The target is a DUF4274 domain-containing protein from Planctomycetia.

Target sequence: MQTPVQKHEWVAQYNWDDGLDPIWPIVDDEETEFATALMIYWRLDGPWFEAGATAEVKRLHDTVSERLTSGFYSSRNLQYHPIEDNQLSKTQVYKLRKSGLPSELVQPRYFDPDQQKQ

Starting nanobody, numbered sequentially along the chain: EVQLVESGGGLVQAGGSLRLFCAASGFAARLKSMAWLRQAPGKRREWVALIDSNGKTNYADSVKDRFTISRDNAKNTVSLQMNSLKPEDTAIYFCARVLVRLVTLWGQGTQVTVSS

Computed backbone of the complex, before any changes:
């Protein structure tokens, strides 16, 4: 597999109509950047994922979601910003926060020299 | 909360042109494969055109070189330019969002009728 930057860029340009087989090695690799796994989650419709998708798509979506929230992906050298990439409105972000969605899935912290801005 | 709304359908004479529009709300259409499908009376719904997140397009053979799918990321819309229309293009046209070759969201459809 490629460097973290190459892997991230490959996922960013992936045509999801080519199936899920090439994505699984990325999701299964604990050294995959949090940002890259987060991008996969959002490309699979993130918090708005429909239960009617095929079992194959559902399994991948649920797996990457669990691993993002369980700390499986600890590397944070790359950045992915779901609000900008998915063109989320302020109203959509507000509703997601009210629903209890972990903030790291919407506004992850990557390079905060003051440690954390809560 | 997510939806697709088609517009631009109507009656047109054979050889004419028509442009369909699809407004997406609740998600970023630029990040998805988006498609147009159509259903003629008594027939199964069939694929017409698809545009993926990289801008690559695919067309049914019956419409290739006559129809053009495009996306306007600023307006979050997908459109279908239909030229050289034939009576057999008469159908209800649906905008669709696609994930891994499965339609995950349908529009309500817009009627296109091509008269000779």
């Amino acid at each position: 597999m490629q460097t973290p930057v190459q892997k991230h860029e490959w996922v960013a340009q992936y045509n999801w109509d080519d199936g899920l087989d090439p994505i699984w090695p990325i999701v299964d690799d604990e050294e995959t950047e949090f940002a890259t796994a987060l991008m996969i989650y959002w490309r699979l419709d993130g918090p708005w994922f429909e239960a009617g998708a095929t079992a194959e798509v559902k399994r991948l979506h649920d797996t990457v979601s669990e691993r993002l929230t369980s700390g499986f992906y600890s590397s944070r050298n790359l950045q992915y910003h779901p609000i900008e990439d998915n063109q989320l409105s302020k109203t959509q972000v507000y509703k997601l926060r009210k629903s209890g969605l972990p903030s790291e899935l919407v506004q992850p912290r990557y390079f905060d020299p003051d440690q954390q801005k809560q | 909360e997510v939806q697709l709304v088609e517009s631009g359908g109507g009656l047109v004479q054979a050889g004419g042109s028509l442009r369909l529009f699809c407004a997406a709300s609740g998600f970023a259409a630029r990040l998805k494969s988006m498609a147009w499908l159509r259903q003629a009376p008594g027939k199964r719904r069939e694929w017409v055109a698809l545009i993926d997140s990289n801008g690559k397009t695919n067309y049914a053979d019956s419409v290739k070189d006559r129809f053009t799918i495009s996306r306007d990321n600023a307006k979050n819309t997908v459109s279908l330019q239909m030229n050289s229309l034939k009576p057999e293009d008469t159908a209800i046209y649906f905008c669709a969002r696609v994930l891994v070759r499965l339609v995950t969201l349908w529009g309500q459809g817009t009627q296109v009728t091509v008269s000779s």

All structures and binding effects described here are computed predictions, not measurements.

The first step makes Gly26→Arg in CDR1 and Arg97→His in CDR3 of the starting binder. The Gly26 backbone hydrogen-bonds to target Gln92, and Arg97 forms a salt bridge with target Asp45. Here the pair is predicted to lower binding. No reliable pose emerges, but the shorter, mostly neutral histidine would probably give up the salt bridge. The starting design remains the template, the best design so far, on which each step builds.

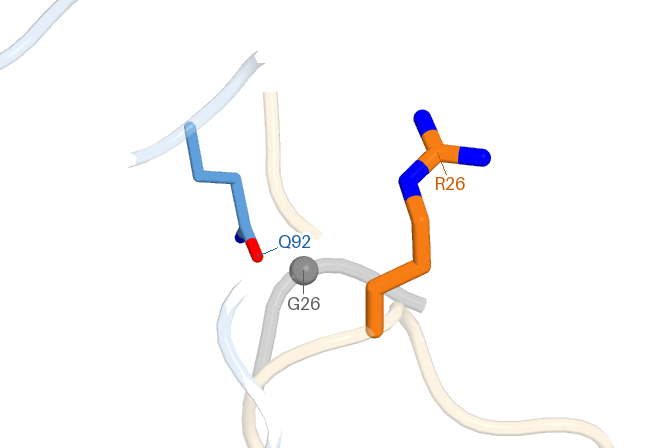
Gly26→Arg near target Gln92, overlaid on the earlier pose, with the old residue gray, the new one orange and target residues blue. These views use one predicted model apiece and draw its polar contacts as dashes; the text follows the consensus of the predictions, so the two can differ.

Leu31→Tyr and Ser33→Arg both lie in CDR1. Leu31 rests against target Arg43, Asp85 and Asn86, and Ser33 hydrogen-bonds to target Asp17. When the pair is modeled, the complex is destabilized. Its placement is uncertain; either larger side chain may crowd the interface.

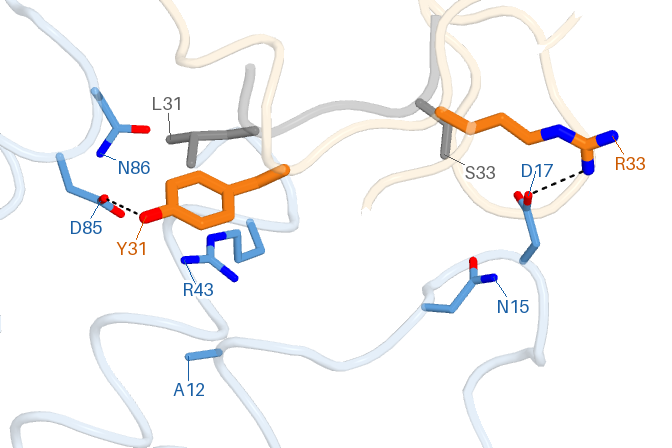
Leu31→Tyr and Ser33→Arg with target Asp17, Arg43, Asp85 and Asn86.

Arg30→Lys accompanies Leu31→Ile. Arg30 binds target Asp85 by a salt bridge and a hydrogen bond to its backbone, beside the Leu31 contact. With these substitutions, predicted affinity falls. No dependable structure results, though charge and hydrophobicity are conserved, so shape may matter here.

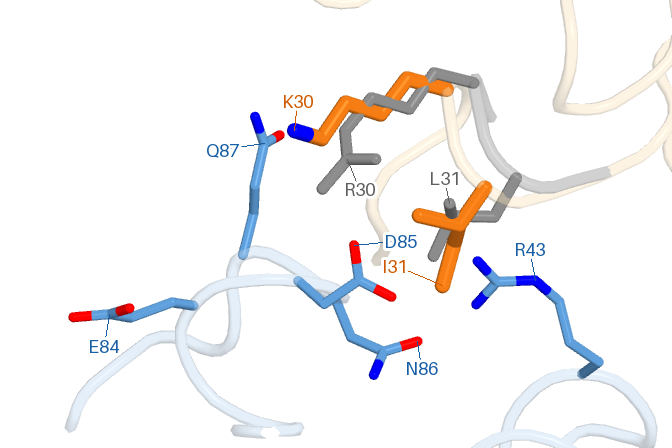
Arg30→Lys and Leu31→Ile with target Arg43, Asp85 and Asn86.

Ala29→Leu, Ser53→Asn and Leu102→Glu span the CDRs. Ala29 has no steady contact, Ser53 grazes target Tyr14, and Leu102 lies against target Ala53. Here the set raises predicted binding and becomes the template. Asn53 hydrogen-bonds to the target Tyr14 backbone, Glu102 meets target Thr54, Leu29 stays uninvolved, and binder Val100 leaves target Trp16. The amide's longer reach may help, but no substitution is isolated.

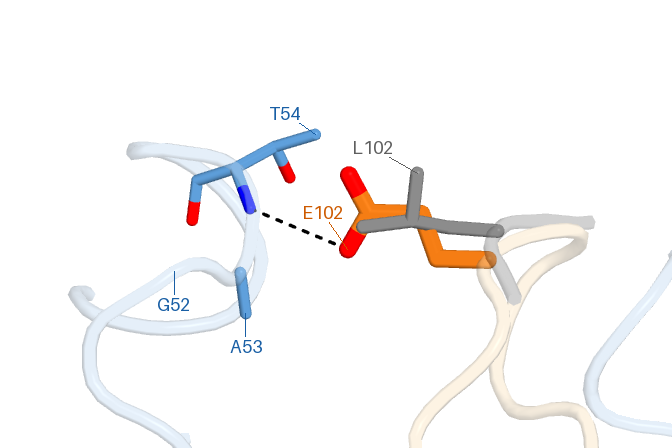
Leu102→Glu with target Gly52, Ala53 and Thr54.

Ser33→Arg is next paired with Arg101→Leu in CDR3. Both original residues hydrogen-bond to target Asp17, Arg101 through its backbone while also packing there. When this pair is modeled, the complex is strongly destabilized. The pose is unresolved, but added bulk and a hydrophobic group may both suit this aspartate poorly.

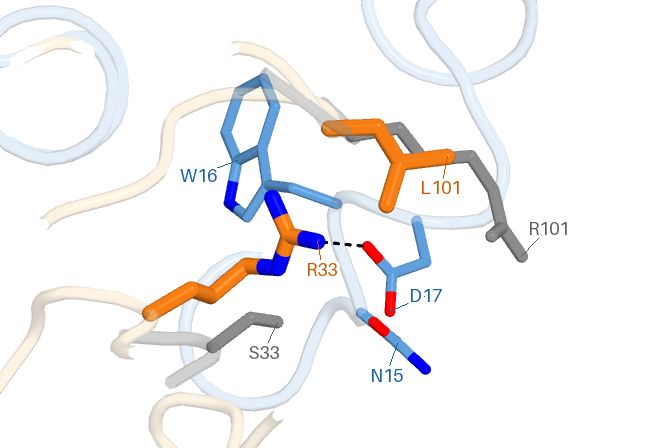
Ser33→Arg and Arg101→Leu with target Asn15, Trp16 and Asp17.

Arg30→Lys is combined with Val100→Tyr. Arg30 holds target Asp85, and Val100 sits against target Leu20 and Val57. With this pair, expected affinity drops. Lys30 makes no lasting contact. Tyr100 additionally reaches target Gly19 and Glu56, but binder Arg101 loses its backbone hydrogen bond to target Asp17, suggesting that the ring displaces the loop.

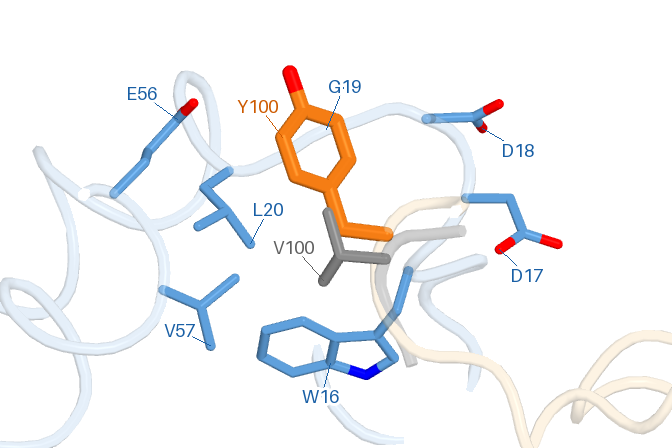
Val100→Tyr with target Gly19, Leu20, Glu56 and Val57.

Asn53→Ser, Arg101→Leu and Glu102→Lys replace residues touching target Tyr14, Asp17 and Thr54, respectively. Here predicted binding falls sharply. No trustworthy pose explains the loss, although Leu101 is shared with the earlier steep decline.

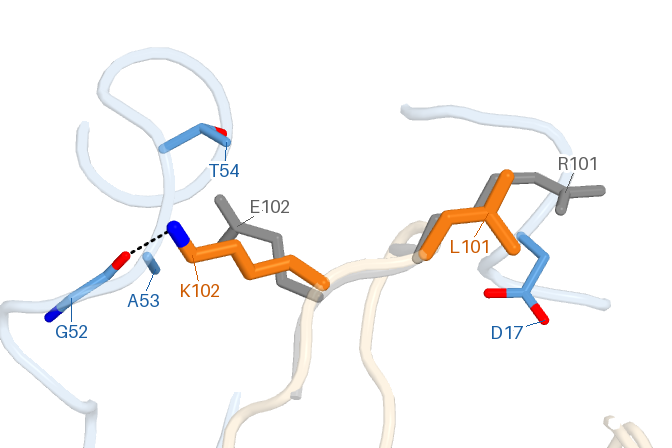
Arg101→Leu and Glu102→Lys with target Asp17, Ala53 and Thr54.

Gly26→Asp and Arg101→Ser alter residues whose backbones bond to target Gln92 and Asp17, respectively. When they are modeled, the complex is essentially unaffected, and the template stays. Asp26 keeps its bond and packs against target Gln92, while Ser101 only brushes target Asp17. Binder Lys32 gains a hydrogen bond to the target Trp42 backbone and binder Arg97 packs against target Asp45, so gains may offset losses.

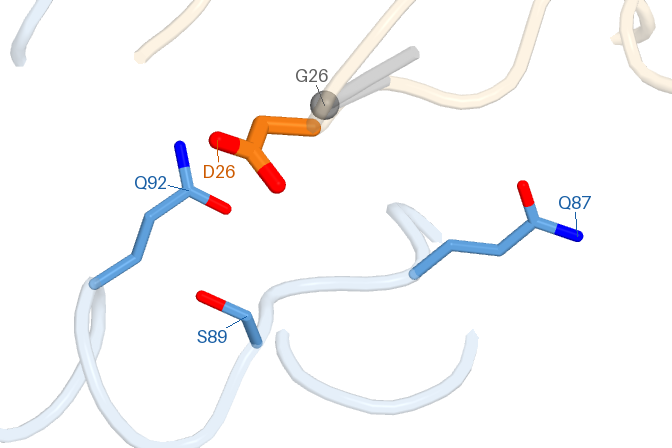
Gly26→Asp with target Gln87, Ser89 and Gln92.

Asn54→Asp changes a CDR2 residue that hydrogen-bonds to the target Gln13 backbone. With this substitution alone, predicted affinity declines. Asp54 merely skims target Asn15, and binder Asn53 and Arg101 lose their bonds to target Tyr14 and Asp17. A carboxylate cannot donate a hydrogen bond and may be repelled by this acidic region.

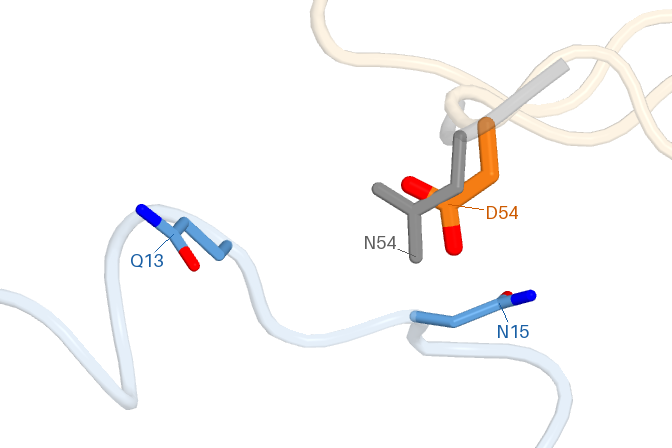
Asn54→Asp with target Gln13 and Asn15.

Gly26→Asp, Leu31→Val and Arg101→Lys affect contacts with target Gln92, the Arg43/Asp85/Asn86 patch and Asp17, respectively. Here the combination is predicted to weaken binding. Asp26 shifts to target Trp48 and forms a salt bridge with target Lys95, and Lys101 preserves the arginine's contacts. Val31 reaches only target Arg43, so its shortness may outweigh the gains.

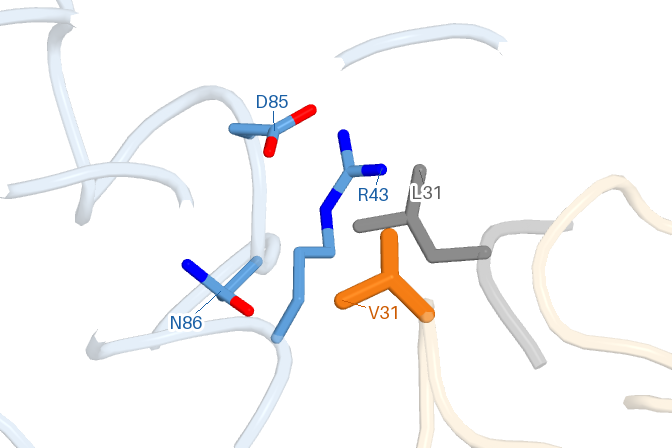
Leu31→Val with target Arg43, Asp85 and Asn86.

Leu31→Phe alone probes the same target patch of Arg43, Asp85 and Asn86. When it is modeled, the complex is destabilized. Phe31 retains the first two but loses Asn86, and its nonpolar ring probably offers little to these charged neighbors.

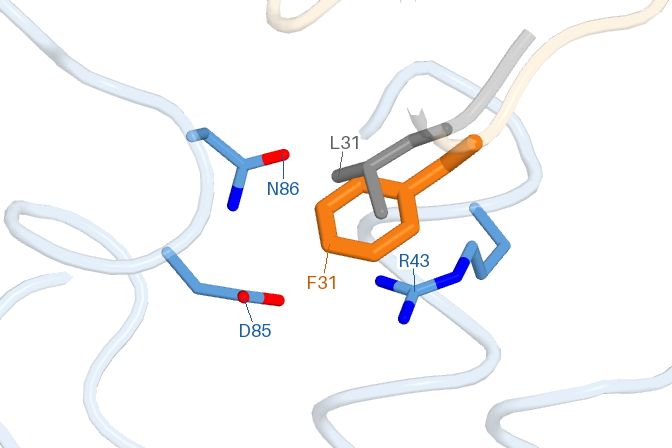
Leu31→Phe with target Arg43, Asp85 and Asn86.

Leu31→Phe is then joined by Ser33→Gly, which removes the hydroxyl bonded to target Asp17. With both in the binder, computed affinity falls. Phe31 packs as before, Gly33 loses contact, and binder Asn54 releases target Gln13. Since Phe31 alone is predicted to weaken binding, the glycine's share is unclear.

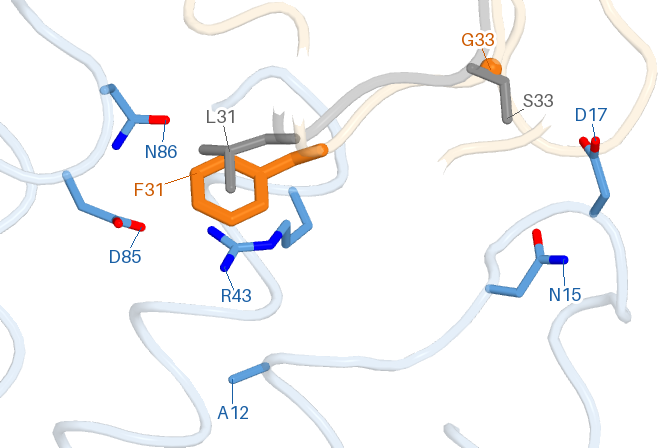
Leu31→Phe and Ser33→Gly with target Asp17, Arg43, Asp85 and Asn86.

Lys32→Arg in CDR1 accompanies Thr104→Leu in CDR3. Lys32 bonds to the target Arg43 backbone and forms a salt bridge with target Asp45; Thr104 lightly touches target Asp45 and Glu50. Here the pair raises predicted binding and is carried forward. Arg32 keeps the salt bridge, hydrogen-bonds to target Asn86 and the Trp42 backbone, and lies against target Trp48. Leu104 packs against target Ala53, and binder residues 26–28 settle onto Trp48, leaving target Gln92, Asn86 and Gln87. The broad guanidinium group and the added nonpolar packing may both contribute.

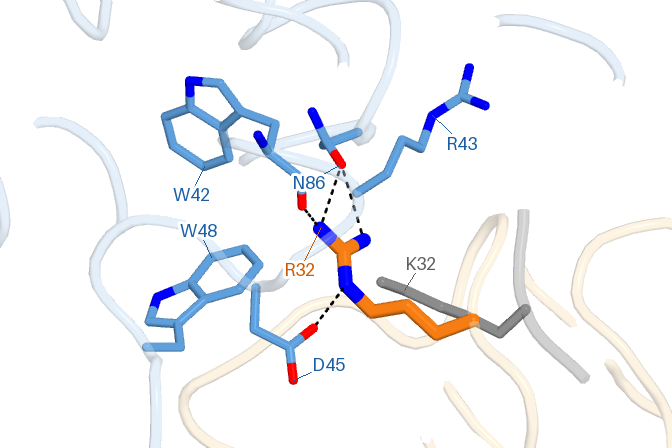
Lys32→Arg with target Trp42, Asp45, Trp48 and Asn86.

Asn53→Ser, Lys56→Arg and Leu104→Thr follow. Asn53 now bonds to the backbone of target Tyr14 and Trp16, Lys56 has no steady partner, and Leu104 touches target Ala53. When the set is modeled, the complex is destabilized. Arg56 gains a salt bridge with target Asp18, but Ser53 and Thr104 make only glancing contact. Binder residues 26–28 abandon target Trp48 although Arg32 remains, hinting that Leu104 supports that arrangement.

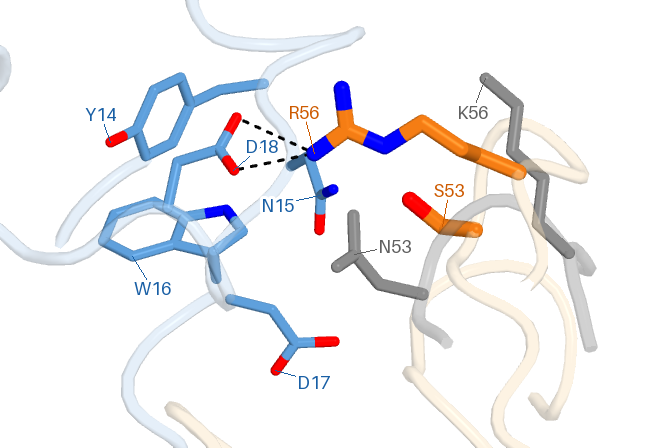
Asn53→Ser and Lys56→Arg with target Tyr14, Asn15, Trp16 and Asp18.

Leu31→His replaces a side chain that now contacts target Arg43 and Asp85. With this single substitution, predicted affinity rises, giving a new template. His31 keeps that packing and hydrogen-bonds to both the side chain and backbone of Asp85. Imidazole apparently supplies the polarity that phenylalanine lacks.

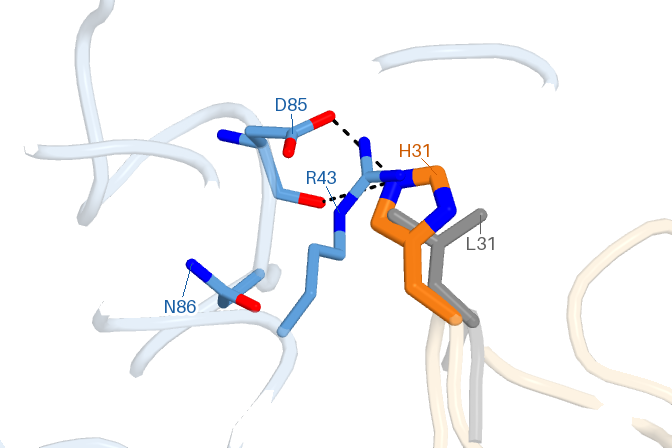
Leu31→His with target Arg43, Asp85 and Asn86.

Asn54→Trp and Arg101→Lys change residues hydrogen-bonded to target Gln13 and Asp17, respectively. Here they lower predicted binding. Trp54 and Lys101 only pack against those partners, and binder Asn53 loses its bond to target Trp16. Packing seems a poor exchange for these polar contacts.

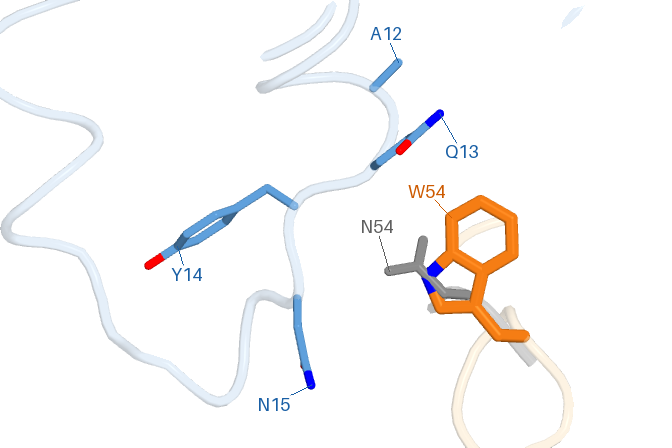
Asn54→Trp with target Gln13, Tyr14 and Asn15.

Asn53→Phe is paired with Leu99→Ala. Asn53 bonds to the target backbone, while Leu99 in CDR3 nestles among target Trp16, Leu44 and Val57. When the pair is modeled, the complex is greatly destabilized. The pose is unreliable, but phenylalanine cannot make the amide's bonds and alanine probably underfills the hydrophobic site.

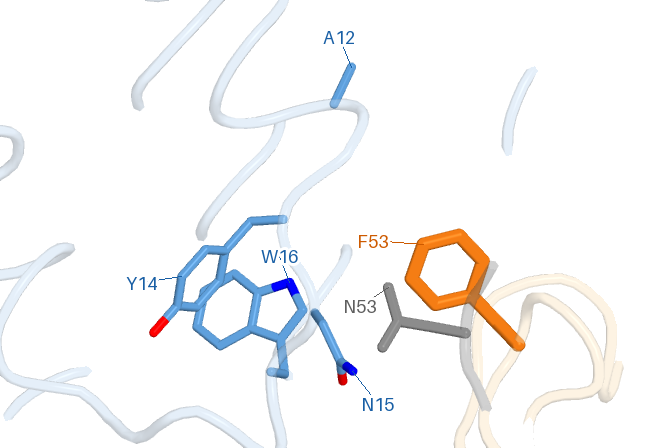
Asn53→Phe with target Tyr14, Asn15 and Trp16.

Asp52→Glu and Val100→Ala change residues that hydrogen-bond to target Asn15 and pack against target Leu20 and Val57, respectively. With both, predicted affinity rises, and the variant becomes the template. Glu52 keeps its bond and adds packing, despite approaching the like-charged target Asp17. Ala100 still touches target Leu20 and forms a backbone-to-backbone hydrogen bond with target Trp16. Binder Val2, Ser33 and Arg97 gain contacts with target Trp48, Asp17 and Arg43, respectively, while binder Asn54 loses target Gln13. A smaller residue 100 may let CDR3 sit closer, though neither substitution is tested alone.

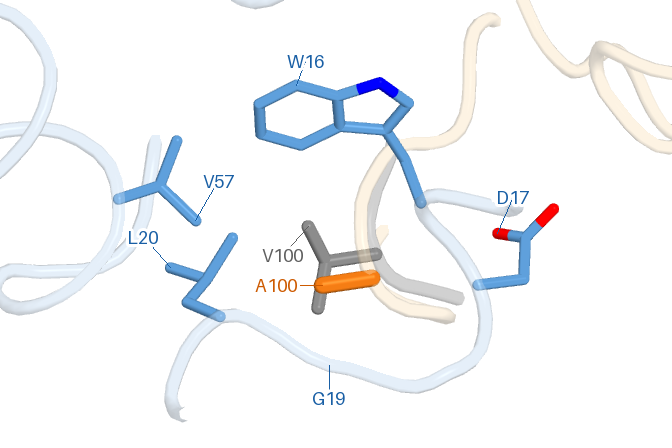
Val100→Ala with target Trp16, Leu20 and Val57.

His31→Gln and Asn53→Tyr replace residues hydrogen-bonded to target Asp85 and to the target Tyr14 and Trp16 backbone, respectively. Here predicted binding drops steeply. No credible pose is obtained, but the result resembles that of the other variant with an aromatic residue 53.

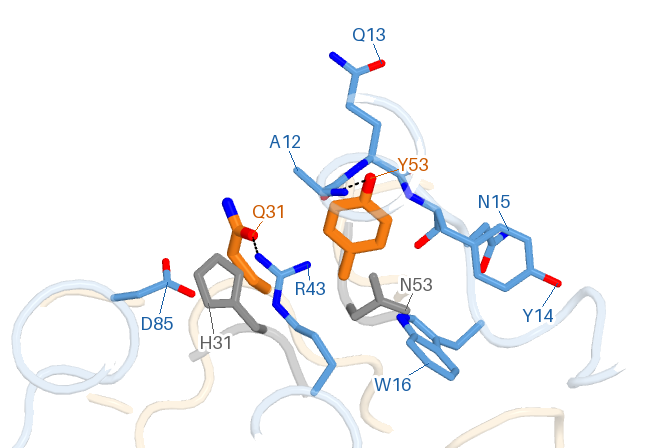
His31→Gln and Asn53→Tyr with target Tyr14, Trp16, Arg43 and Asp85.

The best design carries Ala29→Leu, Leu31→His, Lys32→Arg, Asp52→Glu, Ser53→Asn, Val100→Ala, Leu102→Glu and Thr104→Leu. It has a confidently modeled interface and is predicted to bind far better than the start.

Final sequence: EVQLVESGGGLVQAGGSLRLFCAASGFALRHRSMAWLRQAPGKRREWVALIENNGKTNYADSVKDRFTISRDNAKNTVSLQMNSLKPEDTAIYFCARVLAREVLLWGQGTQVTVSS

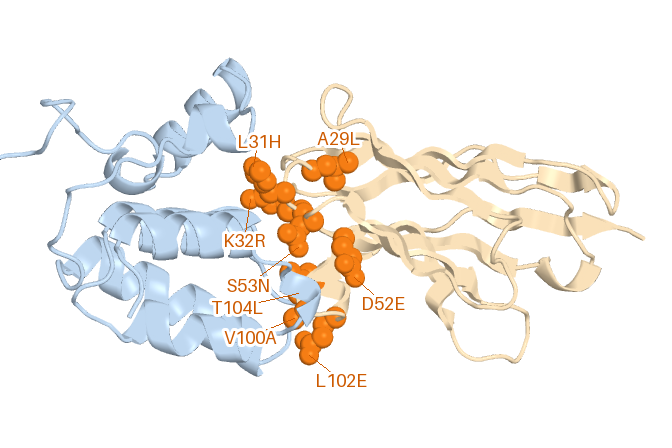
The final complex, with the target pale blue, the binder pale orange and side chains that differ from the start as orange spheres.

The predictions favor a binder that meets this target's acidic side chains and exposed backbone with hydrogen-bond donors. Binder Arg30 and His31 engage target Asp85, Arg32 and Arg97 pair with target Asp45, Ser33 and Arg101 meet target Asp17, and Asn53 bonds to the target Tyr14 and Trp16 backbone. Nonpolar contact comes from binder Leu99 among target Trp16, Leu44 and Val57, a small residue 100 beside target Leu20, Leu104 on target Ala53, and the start of CDR1 on target Trp48.

The clearest preferences, from single substitutions, are histidine over leucine over phenylalanine at binder position 31, and asparagine over aspartate at 54. On the less certain evidence of combined substitutions, the predictions also disfavor lysine at 30, arginine at 33, aromatic rings at 53 and 100, alanine at 99 and leucine at 101.